The target is a HicB family toxin-antitoxin system antitoxin from Lactobacillaceae.

Target sequence: MKMLHYKDYYGTVNISEEDNVLYGKVIGIKGLLSYEGETVEELKQDFHNVVDEYIADCKRNNIKPQVSYKGTFNVRITPELHKDLAEYAEANNESLNSAVTTAIERLVLR

Starting binder sequence: MPGAEILIPAKSKEEAEERGKKLKEVIGLVKYKTFKFKGEYWLYFKVLRYRKSKVIRKMMIEALREVYGDPPFVTKEEIKKLLKEVEEQ

In silico complex, binder last:
């Protein structure tokens, strides 16, 4: 399902049959920033509201706001795969990070 | 879980503050304060986005359990009474 996007934030969209409501949460940050709405329009507005409230709260508390995707993350792979990737990167005169980027692009951009 | 305010005991001022900071990290939009009352330390917090849906409230409860496990809860009336007494001290 397509995610909501506002400023530097992304959020999920789900249906709660029990509550008869649309809902979601901001992803990629620490903290539970949730929102809900009875219509798509209300859901989008509540998502915008929670993002704006979060940014304002960070400012009041002198905290730099997190964003949904900063482009860094940790992975855990086997030593053998790590070695093979490092050898590939060296053979192609590129950094390990560059080789990982290429692999990810092949996976998600097709 | 009724209301958006919770009061939890702590073993020390340092523990109350540390838990409050962790709560802010996990919940995000929360206001908290620590205080001492009748020889015990307390952490009061208020969730800044109240939601009526059960699904959102369940998500909030699960996030709170990550910070506190299964903390003791008191009735809404007991919380109001205690907070008023603390504000008057």
């Amino acid at each position: 399902m397509k995610m909501l996007h506002y400023k530097d934030y992304y959020g999920t969209v789900n249906i709660s049959e029990e509550d008869n409501v649309l809902y979601g949460k901001v992803i990629g940050i620490k903290g539970l920033l949730s929102y809900e709405g009875e219509t798509v329009e209300e859901l989008k507005q509540d998502f915008h509201n929670v993002v704006d409230e979060y940014i304002a709260d960070c400012k009041r508390n002198n905290i730099k706001p997190q964003v949904s995707y900063k482009g860094t993350f940790n992975v855990r792979i086997t030593p053998e795969l790590h070695k093979d990737l490092a050898e590939y990167a060296e053979a192609n005169n590129e950094s390990l990070n560059s080789a990982v980027t290429t692999a990810i692009e092949r996976l998600v951009l097709r | 879980m009724p209301g958006a305010e919770i009061l939890i005991p702590a073993k020390s001022k340092e523990e109350a503050e540390e838990r409050g900071k962790k709560l802010k990290e996990v919940i995000g939009l929360v206001k908290y304060k620590t205080f001492k009352f009748k020889g015990e330390y307390w952490l009061y917090f208020k969730v800044l986005r109240y939601r009526k849906s059960k699904v959102i409230r369940k998500m909030m409860i699960e996030a709170l359990r990550e910070v506190y496990g299964d903390p003791p809860f008191v009735t809404k009336e007991e919380i109001k009474k205690l907070l008023k007494e603390v504000e008057e001290q």

All structures and binding effects here are computed rather than measured, and could be mistaken.

## Round 1: positions 51 and 80

The binder receives proline in place of Arg51, a loop residue that lies against target Glu36 and pairs with target Asp46, and glutamate in place of Lys80, which makes no lasting contact. Introduce these substitutions and predicted binding improves, so both are carried forward.

Pro51 only grazes Glu36, but the backbone of binder Lys52 and Ser53 now hydrogen-bonds to it. Proline may stiffen the loop in a useful shape, though its effect cannot be separated from that of Glu80.

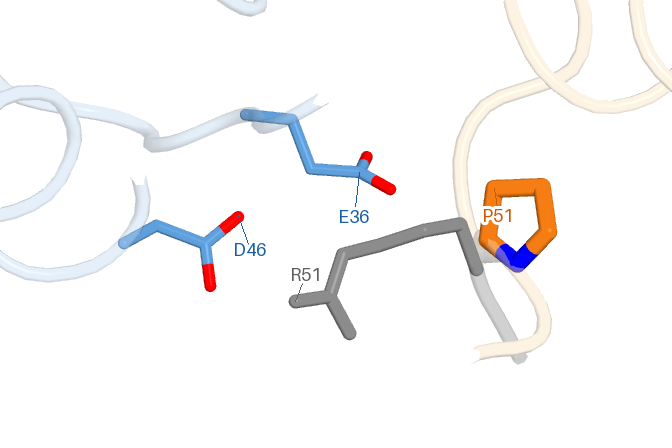
Proline (orange) in place of binder Arg51 (gray), with target Glu36 and Asp46 (blue). Each close-up shows one of several predicted models, with close polar atoms joined by dashes; the discussion ignores those that don't recur across predictions.

## Round 2: positions 24, 28 and 49

This round puts histidine in place of Lys24, arginine in place of Gly28 and glutamate in place of Arg49. Lys24 pairs with target Asp57, and Gly28 barely reaches the target. Arg49 forms salt bridges with target Asp46 and Glu53, rests on Val50 and hydrogen-bonds to the Ser34 backbone. Engineered into the best design so far, the substitutions sharply loosen predicted binding.

Arg28 settles against target Leu32, Leu33 and Tyr54, but the salt bridges at 24 and 49 vanish. Glu49 also brings negative charge close to Asp46, a likely penalty.

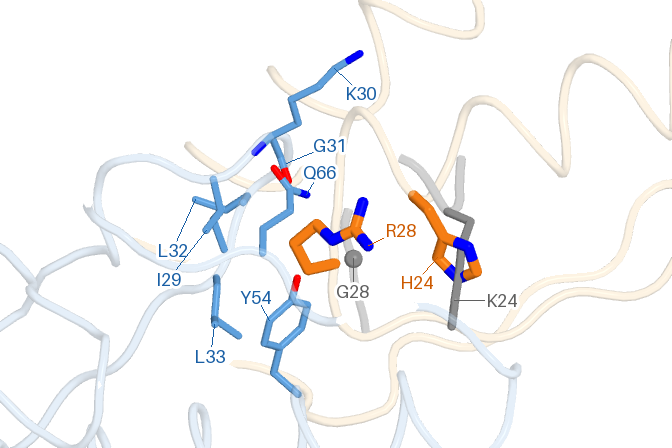
Arginine in place of Gly28 and histidine in place of Lys24, with target residues including Lys30, Leu32, Leu33 and Tyr54.

## Round 3: position 49

The only substitution is alanine in place of Arg49, the partner of target Asp46 and Glu53. Its effect is to reduce predicted binding.

Ala49 makes no lasting contact. This acidic patch appears to need a long, positively charged side chain.

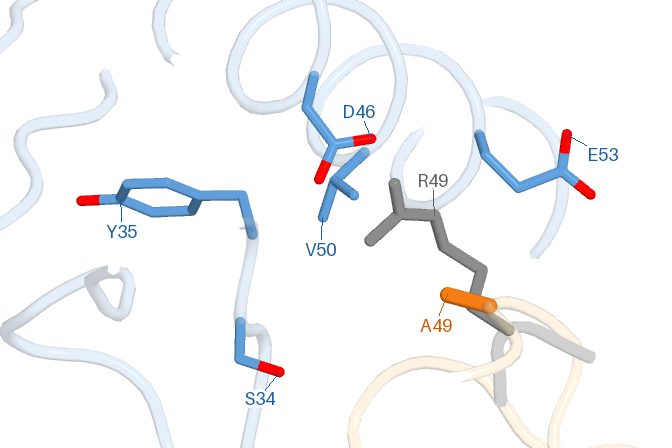
Alanine in place of Arg49, with target Ser34, Asp46, Val50 and Glu53.

## Round 4: position 53

The binder takes glutamate in place of Ser53, which lies against target Asp19 and hydrogen-bonds to target Glu36. The mutant is predicted to be strongly affinity-reducing.

The glutamate reaches target Ser16, Val21 and Tyr23, but sits close to Asp19 and loses the side-chain bond to Glu36. Binder Val55 also loses its backbone bond to Asp19. A small hydroxyl probably fits between these acids where another carboxylate is repelled.

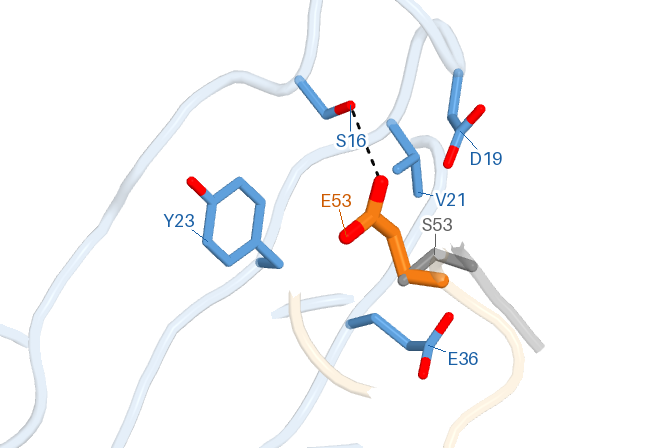
Glutamate in place of Ser53, with target Ser16, Asp19, Val21, Tyr23 and Glu36.

## Round 5: positions 49 and 51

Here the binder has glutamate in place of Arg49, with its salt bridges, and serine in place of Pro51, which grazes target Glu36. With this pair, predicted binding gets worse.

Glu49 finds no steady partner, and Ser51 adds no contact. The loss of arginine could alone explain the decline, although the backbone bond from binder Ser53 to Glu36 also disappears.

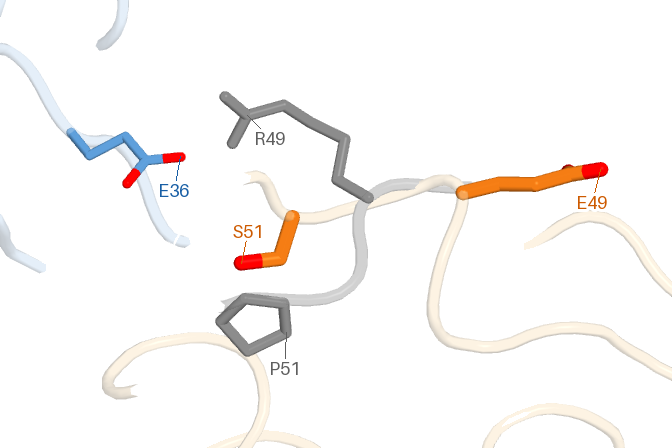
Glutamate in place of Arg49 and serine in place of Pro51 near target Glu36, with the old binder laid onto the new pose.

## Round 6: position 52

Next comes arginine in place of Lys52, whose backbone hydrogen-bonds to target Glu36. Introduce it and the result is essentially no shift in predicted binding, so lysine stays.

Arg52 keeps that bond, packs against Glu36 and bonds to its backbone. Additional contacts need not make a better design.

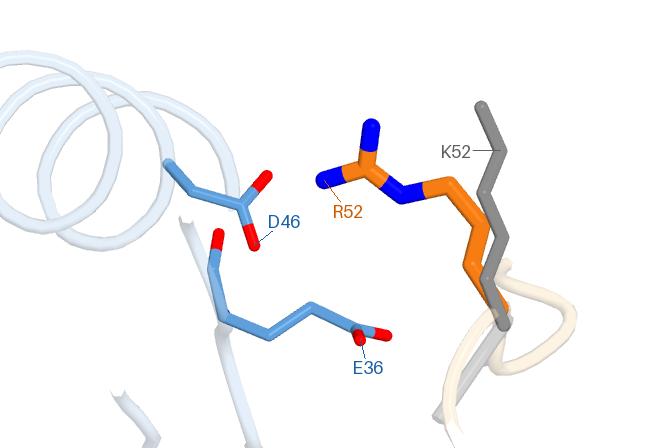
Arginine in place of Lys52, with target Glu36 and Asp46.

## Round 7: positions 24, 54 and 56

The substitutions are methionine in place of Lys24, arginine in place of Lys54 and glutamine in place of Ile56. Lys24 pairs with target Asp57, Lys54 touches target Asp19, and Ile56 covers target Tyr23 and Ser34 through Glu36. Built into the best design so far, they loosen predicted binding.

Arg54 gains salt bridges to target Glu18 and Asp19, and Gln56 bonds to the backbone of target Gly24 and Tyr35. These gains may not offset the lost Asp57 bridge and reduced packing at 56.

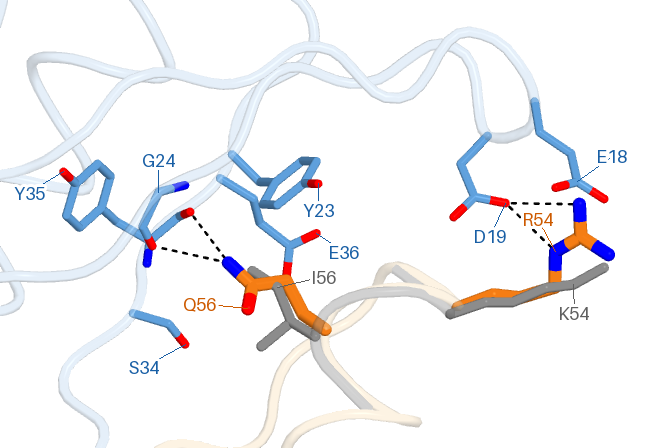
Glutamine in place of Ile56 and arginine in place of Lys54, with target residues including Glu18, Asp19, Tyr23, Gly24 and Tyr35.

## Round 8: positions 29, 49 and 59

The binder receives alanine in place of Leu29, glutamate in place of Arg49 and phenylalanine in place of Met59. Leu29 rests on target Leu33, Glu53 and Asp57, Arg49 holds the acidic patch, and Met59 touches target Leu32. Together, the substitutions greatly reduce predicted binding.

No reliable pose emerges, so the new contacts are unknown. Shrinking a hydrophobic side chain while reversing a key charge is a plausible cause.

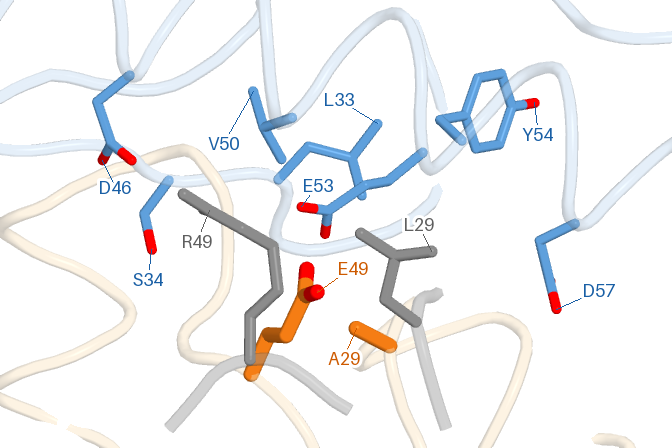
Glutamate in place of Arg49 and alanine in place of Leu29, laid onto the earlier design's pose, with target residues including Leu33, Asp46, Glu53 and Asp57.

## Round 9: positions 29, 49 and 60

This variant has valine in place of Leu29, tyrosine in place of Arg49 and tyrosine in place of Met60. Leu29 and Arg49 both touch target Glu53, while Met60 lies on target Leu32. The prediction classes the mutant as strongly affinity-reducing.

Val29 touches target Leu33 and Tyr54 but no longer Glu53 or Asp57, and Tyr49 keeps only the packing on target Val50. These losses probably outweigh a new hydrogen bond from Tyr60 to target Ser34.

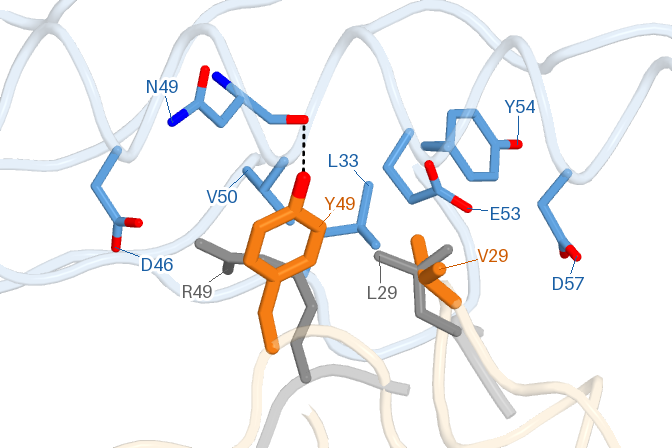
Tyrosine in place of Arg49 and valine in place of Leu29, with target residues including Leu33, Val50, Glu53 and Tyr54.

## Round 10: positions 49, 55 and 56

The binder takes tyrosine in place of Arg49, tyrosine in place of Val55 and threonine in place of Ile56. Arg49 pairs with the target's acids, and the other two pack against target Tyr23. For this combination, predicted binding gets worse.

Tyr49 hydrogen-bonds to target Asp46, Tyr55 to target Ser16 and Asp19, and Thr56 to target Glu36. The missing arginine charge may mask any benefit at 55 or 56.

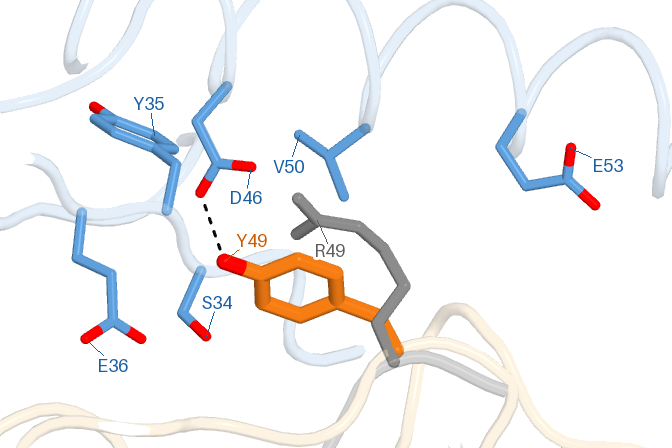
Tyrosine in place of Arg49, with target residues including Ser34, Asp46, Val50 and Glu53.

## Round 11: positions 26 and 49

This round pairs serine in place of Val26, whose backbone bonds to that of target Leu32, with tyrosine in place of the salt-bridging Arg49. Introduce both and predicted binding declines steeply.

Ser26 keeps the backbone bond, and Tyr49 bonds to target Asp46 and touches Val50. A neutral hydroxyl again seems a poor replacement for a charge, though the contacts do not explain the size of the drop.

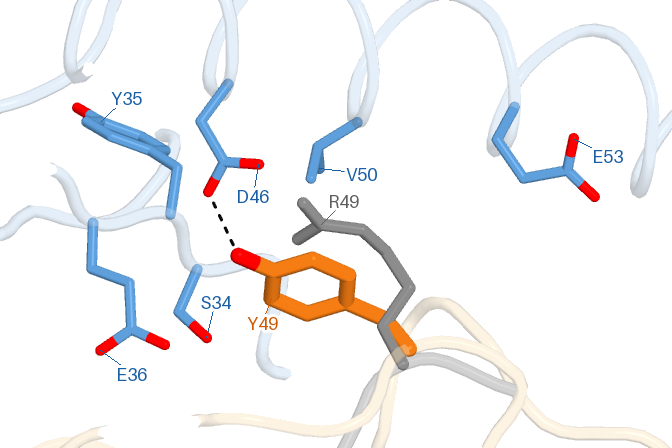
Tyrosine in place of Arg49, with target residues including Glu36, Asp46, Val50 and Glu53.

## Round 12: positions 26 and 29

The substitutions are isoleucine in place of Val26, which bonds to the target Leu32 backbone, and isoleucine in place of Leu29, which rests on target Leu33, Glu53 and Asp57. Engineered into the best design so far, they loosen predicted binding.

Both keep their contacts, and Ile29 adds target Tyr54. Nearby, however, binder Glu25 loses its salt bridge to target Lys30, and binder Ile27 its backbone bond to Leu32. The altered side-chain shapes may shift this segment.

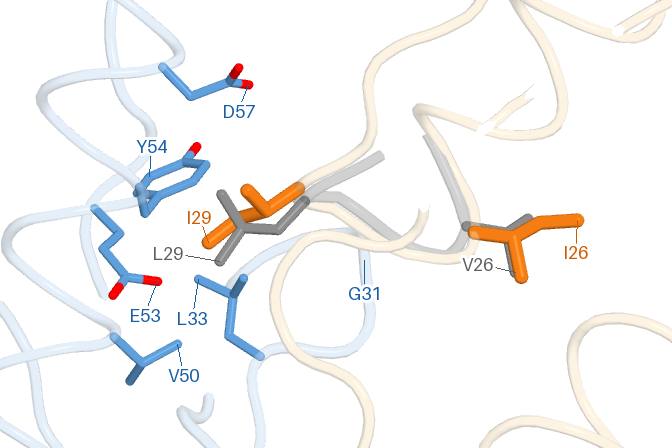
Isoleucine in place of both Leu29 and Val26, with target residues including Gly31, Leu33, Tyr54 and Asp57.

## Round 13: position 28

The binder receives leucine in place of Gly28, a loop residue that only brushes target Gly31 through Leu33 and Asp57. What this does is boost predicted binding, and Leu28 is carried forward.

Leucine packs against target Gly31, Leu33 and Tyr54, apparently covering hydrophobic surface that glycine leaves bare. The gain comes even though binder Glu25 loses its bonds to target Lys30 and Gly31.

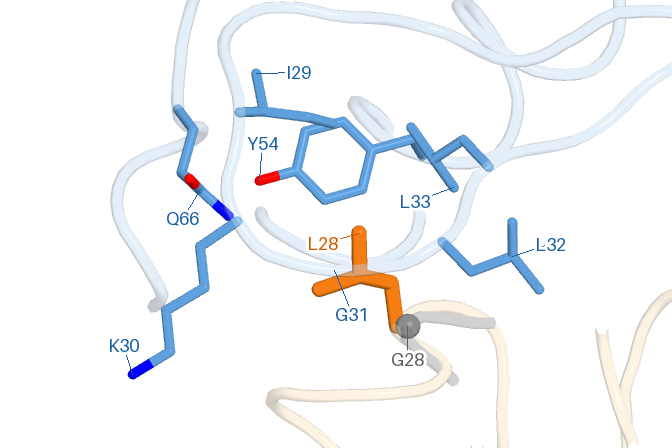
Leucine in place of Gly28, with target residues including Gly31, Leu33 and Tyr54.

## Round 14: positions 6, 56 and 68

This variant has glutamine in place of Ile6, threonine in place of Ile56 and leucine in place of Tyr68. Only Ile56 steadily touches the target, at Tyr23, Ser34 and Glu36. The mutant is predicted to be affinity-enhancing and becomes the best design so far.

Thr56 still packs against Tyr23 and Glu36 and adds a hydrogen bond to Glu36, suiting a partly polar site. It is the likeliest contributor, and its presence in round 10 came alongside the loss of Arg49. Gln6 and Leu68 stay off the interface but could act through the fold.

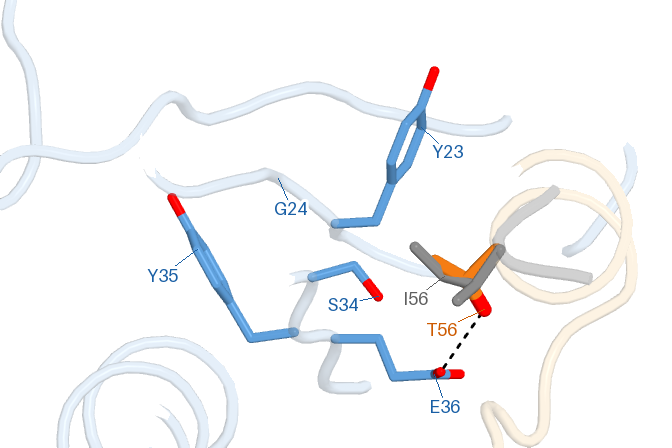
Threonine in place of Ile56, with target residues including Tyr23, Ser34 and Glu36.

## Round 15: position 26

Isoleucine in place of Val26, the backbone partner of target Leu32, is now tried alone. Predicted binding stays about where it was, and valine is retained.

The backbone bond persists, and binder Glu25 regains its bridge to target Lys30. This points to Ile29 as the liability in round 12, although the background has since changed.

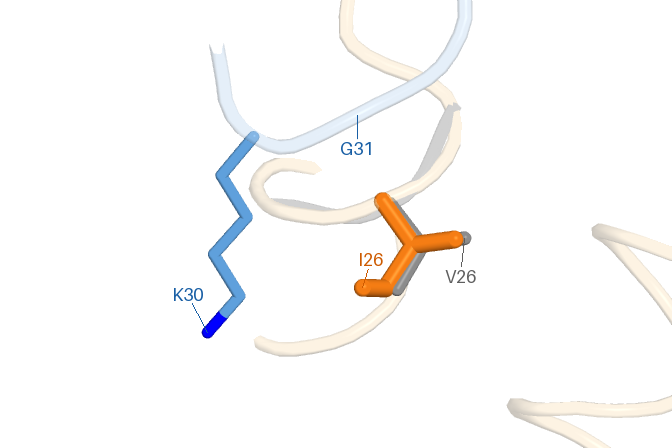
Isoleucine in place of Val26, with target Lys30 and Gly31.

## Round 16: positions 48, 52 and 53

The binder takes serine in place of Leu48, glycine in place of Lys52 and alanine in place of Ser53. Leu48 grazes target Asp57, while the other two hydrogen-bond to target Glu36. Introduce all three and the result is a large decline in predicted binding.

Ser48 only brushes target Glu53, and Gly52 and Ala53 make no lasting contact. Binder Arg49 also loses its bonds to target Ser34 and Glu53. Removing a hydroxyl and adding flexible glycine may unsettle the whole loop.

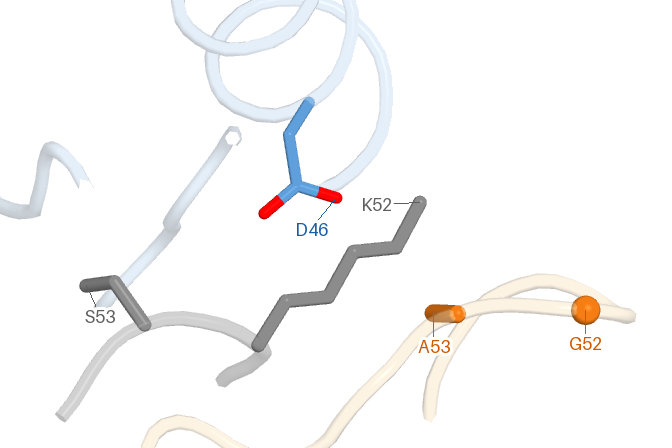
Alanine in place of Ser53 and glycine in place of Lys52, with target Asp46 and the old binder laid onto the new pose.

## Round 17: positions 56 and 63

This round puts tryptophan in place of Thr56, which touches target Tyr23 and bonds to Glu36, and serine in place of Ala63, which grazes target Leu32. Built into the best design so far, the pair loosens predicted binding.

Trp56 spreads across the target from Tyr23 to Leu32 and Ser34 and bonds to the Gly24 and Tyr35 backbone, while Ser63 makes no steady contact. The Glu36 hydrogen bond is lost, as is packing by binder Val55 and Met59, suggesting that the large ring crowds its neighbors.

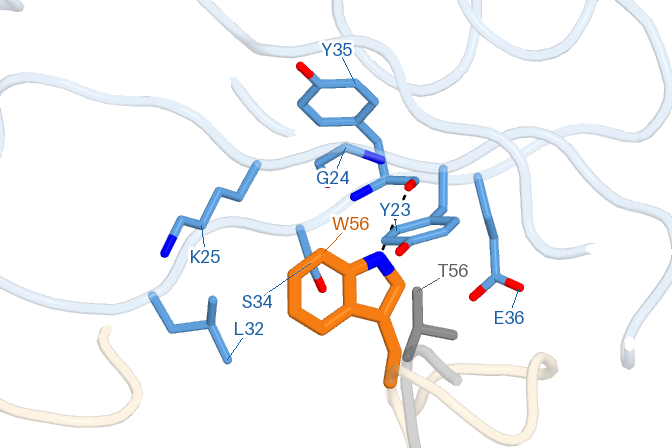
Tryptophan in place of Thr56, with target residues including Tyr23, Gly24, Leu32, Tyr35 and Glu36.

## What the target wants

The best design overall comes from round 14. It carries Gln6, Leu28, Pro51, Thr56, Leu68 and Glu80, has a confidently modelled interface and is predicted to bind far better than the start.

Final binder sequence: MPGAEQLIPAKSKEEAEERGKKLKEVILLVKYKTFKFKGEYWLYFKVLRYPKSKVTRKMMIEALREVLGDPPFVTKEEIEKLLKEVEEQ

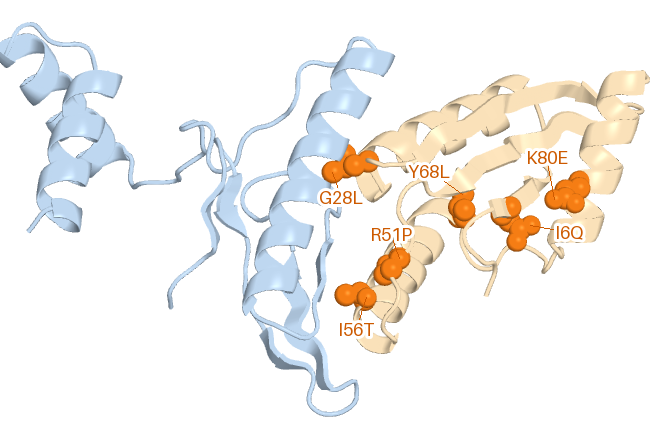
The final complex, with the target in pale blue, the binder in pale orange and the side chains that differ from the start as orange spheres.

The predictions favor arginine at binder position 49, facing target Asp46 and Glu53, since every variant without it fares worse. They favor leucines at 28 and 29 over target Leu33 and Tyr54, flanked by the backbone bond from binder Val26 to target Leu32 and the salt bridge from binder Lys24 to target Asp57.

Around target Glu36, they favor small hydroxyl side chains at binder positions 53 and 56, with proline at 51 possibly steadying the loop. Binder Lys54 and Val55 bond through their backbone to target Asp19, and Val55 and Met59 supply hydrophobic packing on target Tyr23.

The predictions argue against negative charge at 49 or 53 and, less firmly because those substitutions come in groups, against a smaller or beta-branched residue at 29, glycine at 52 and great bulk at 56.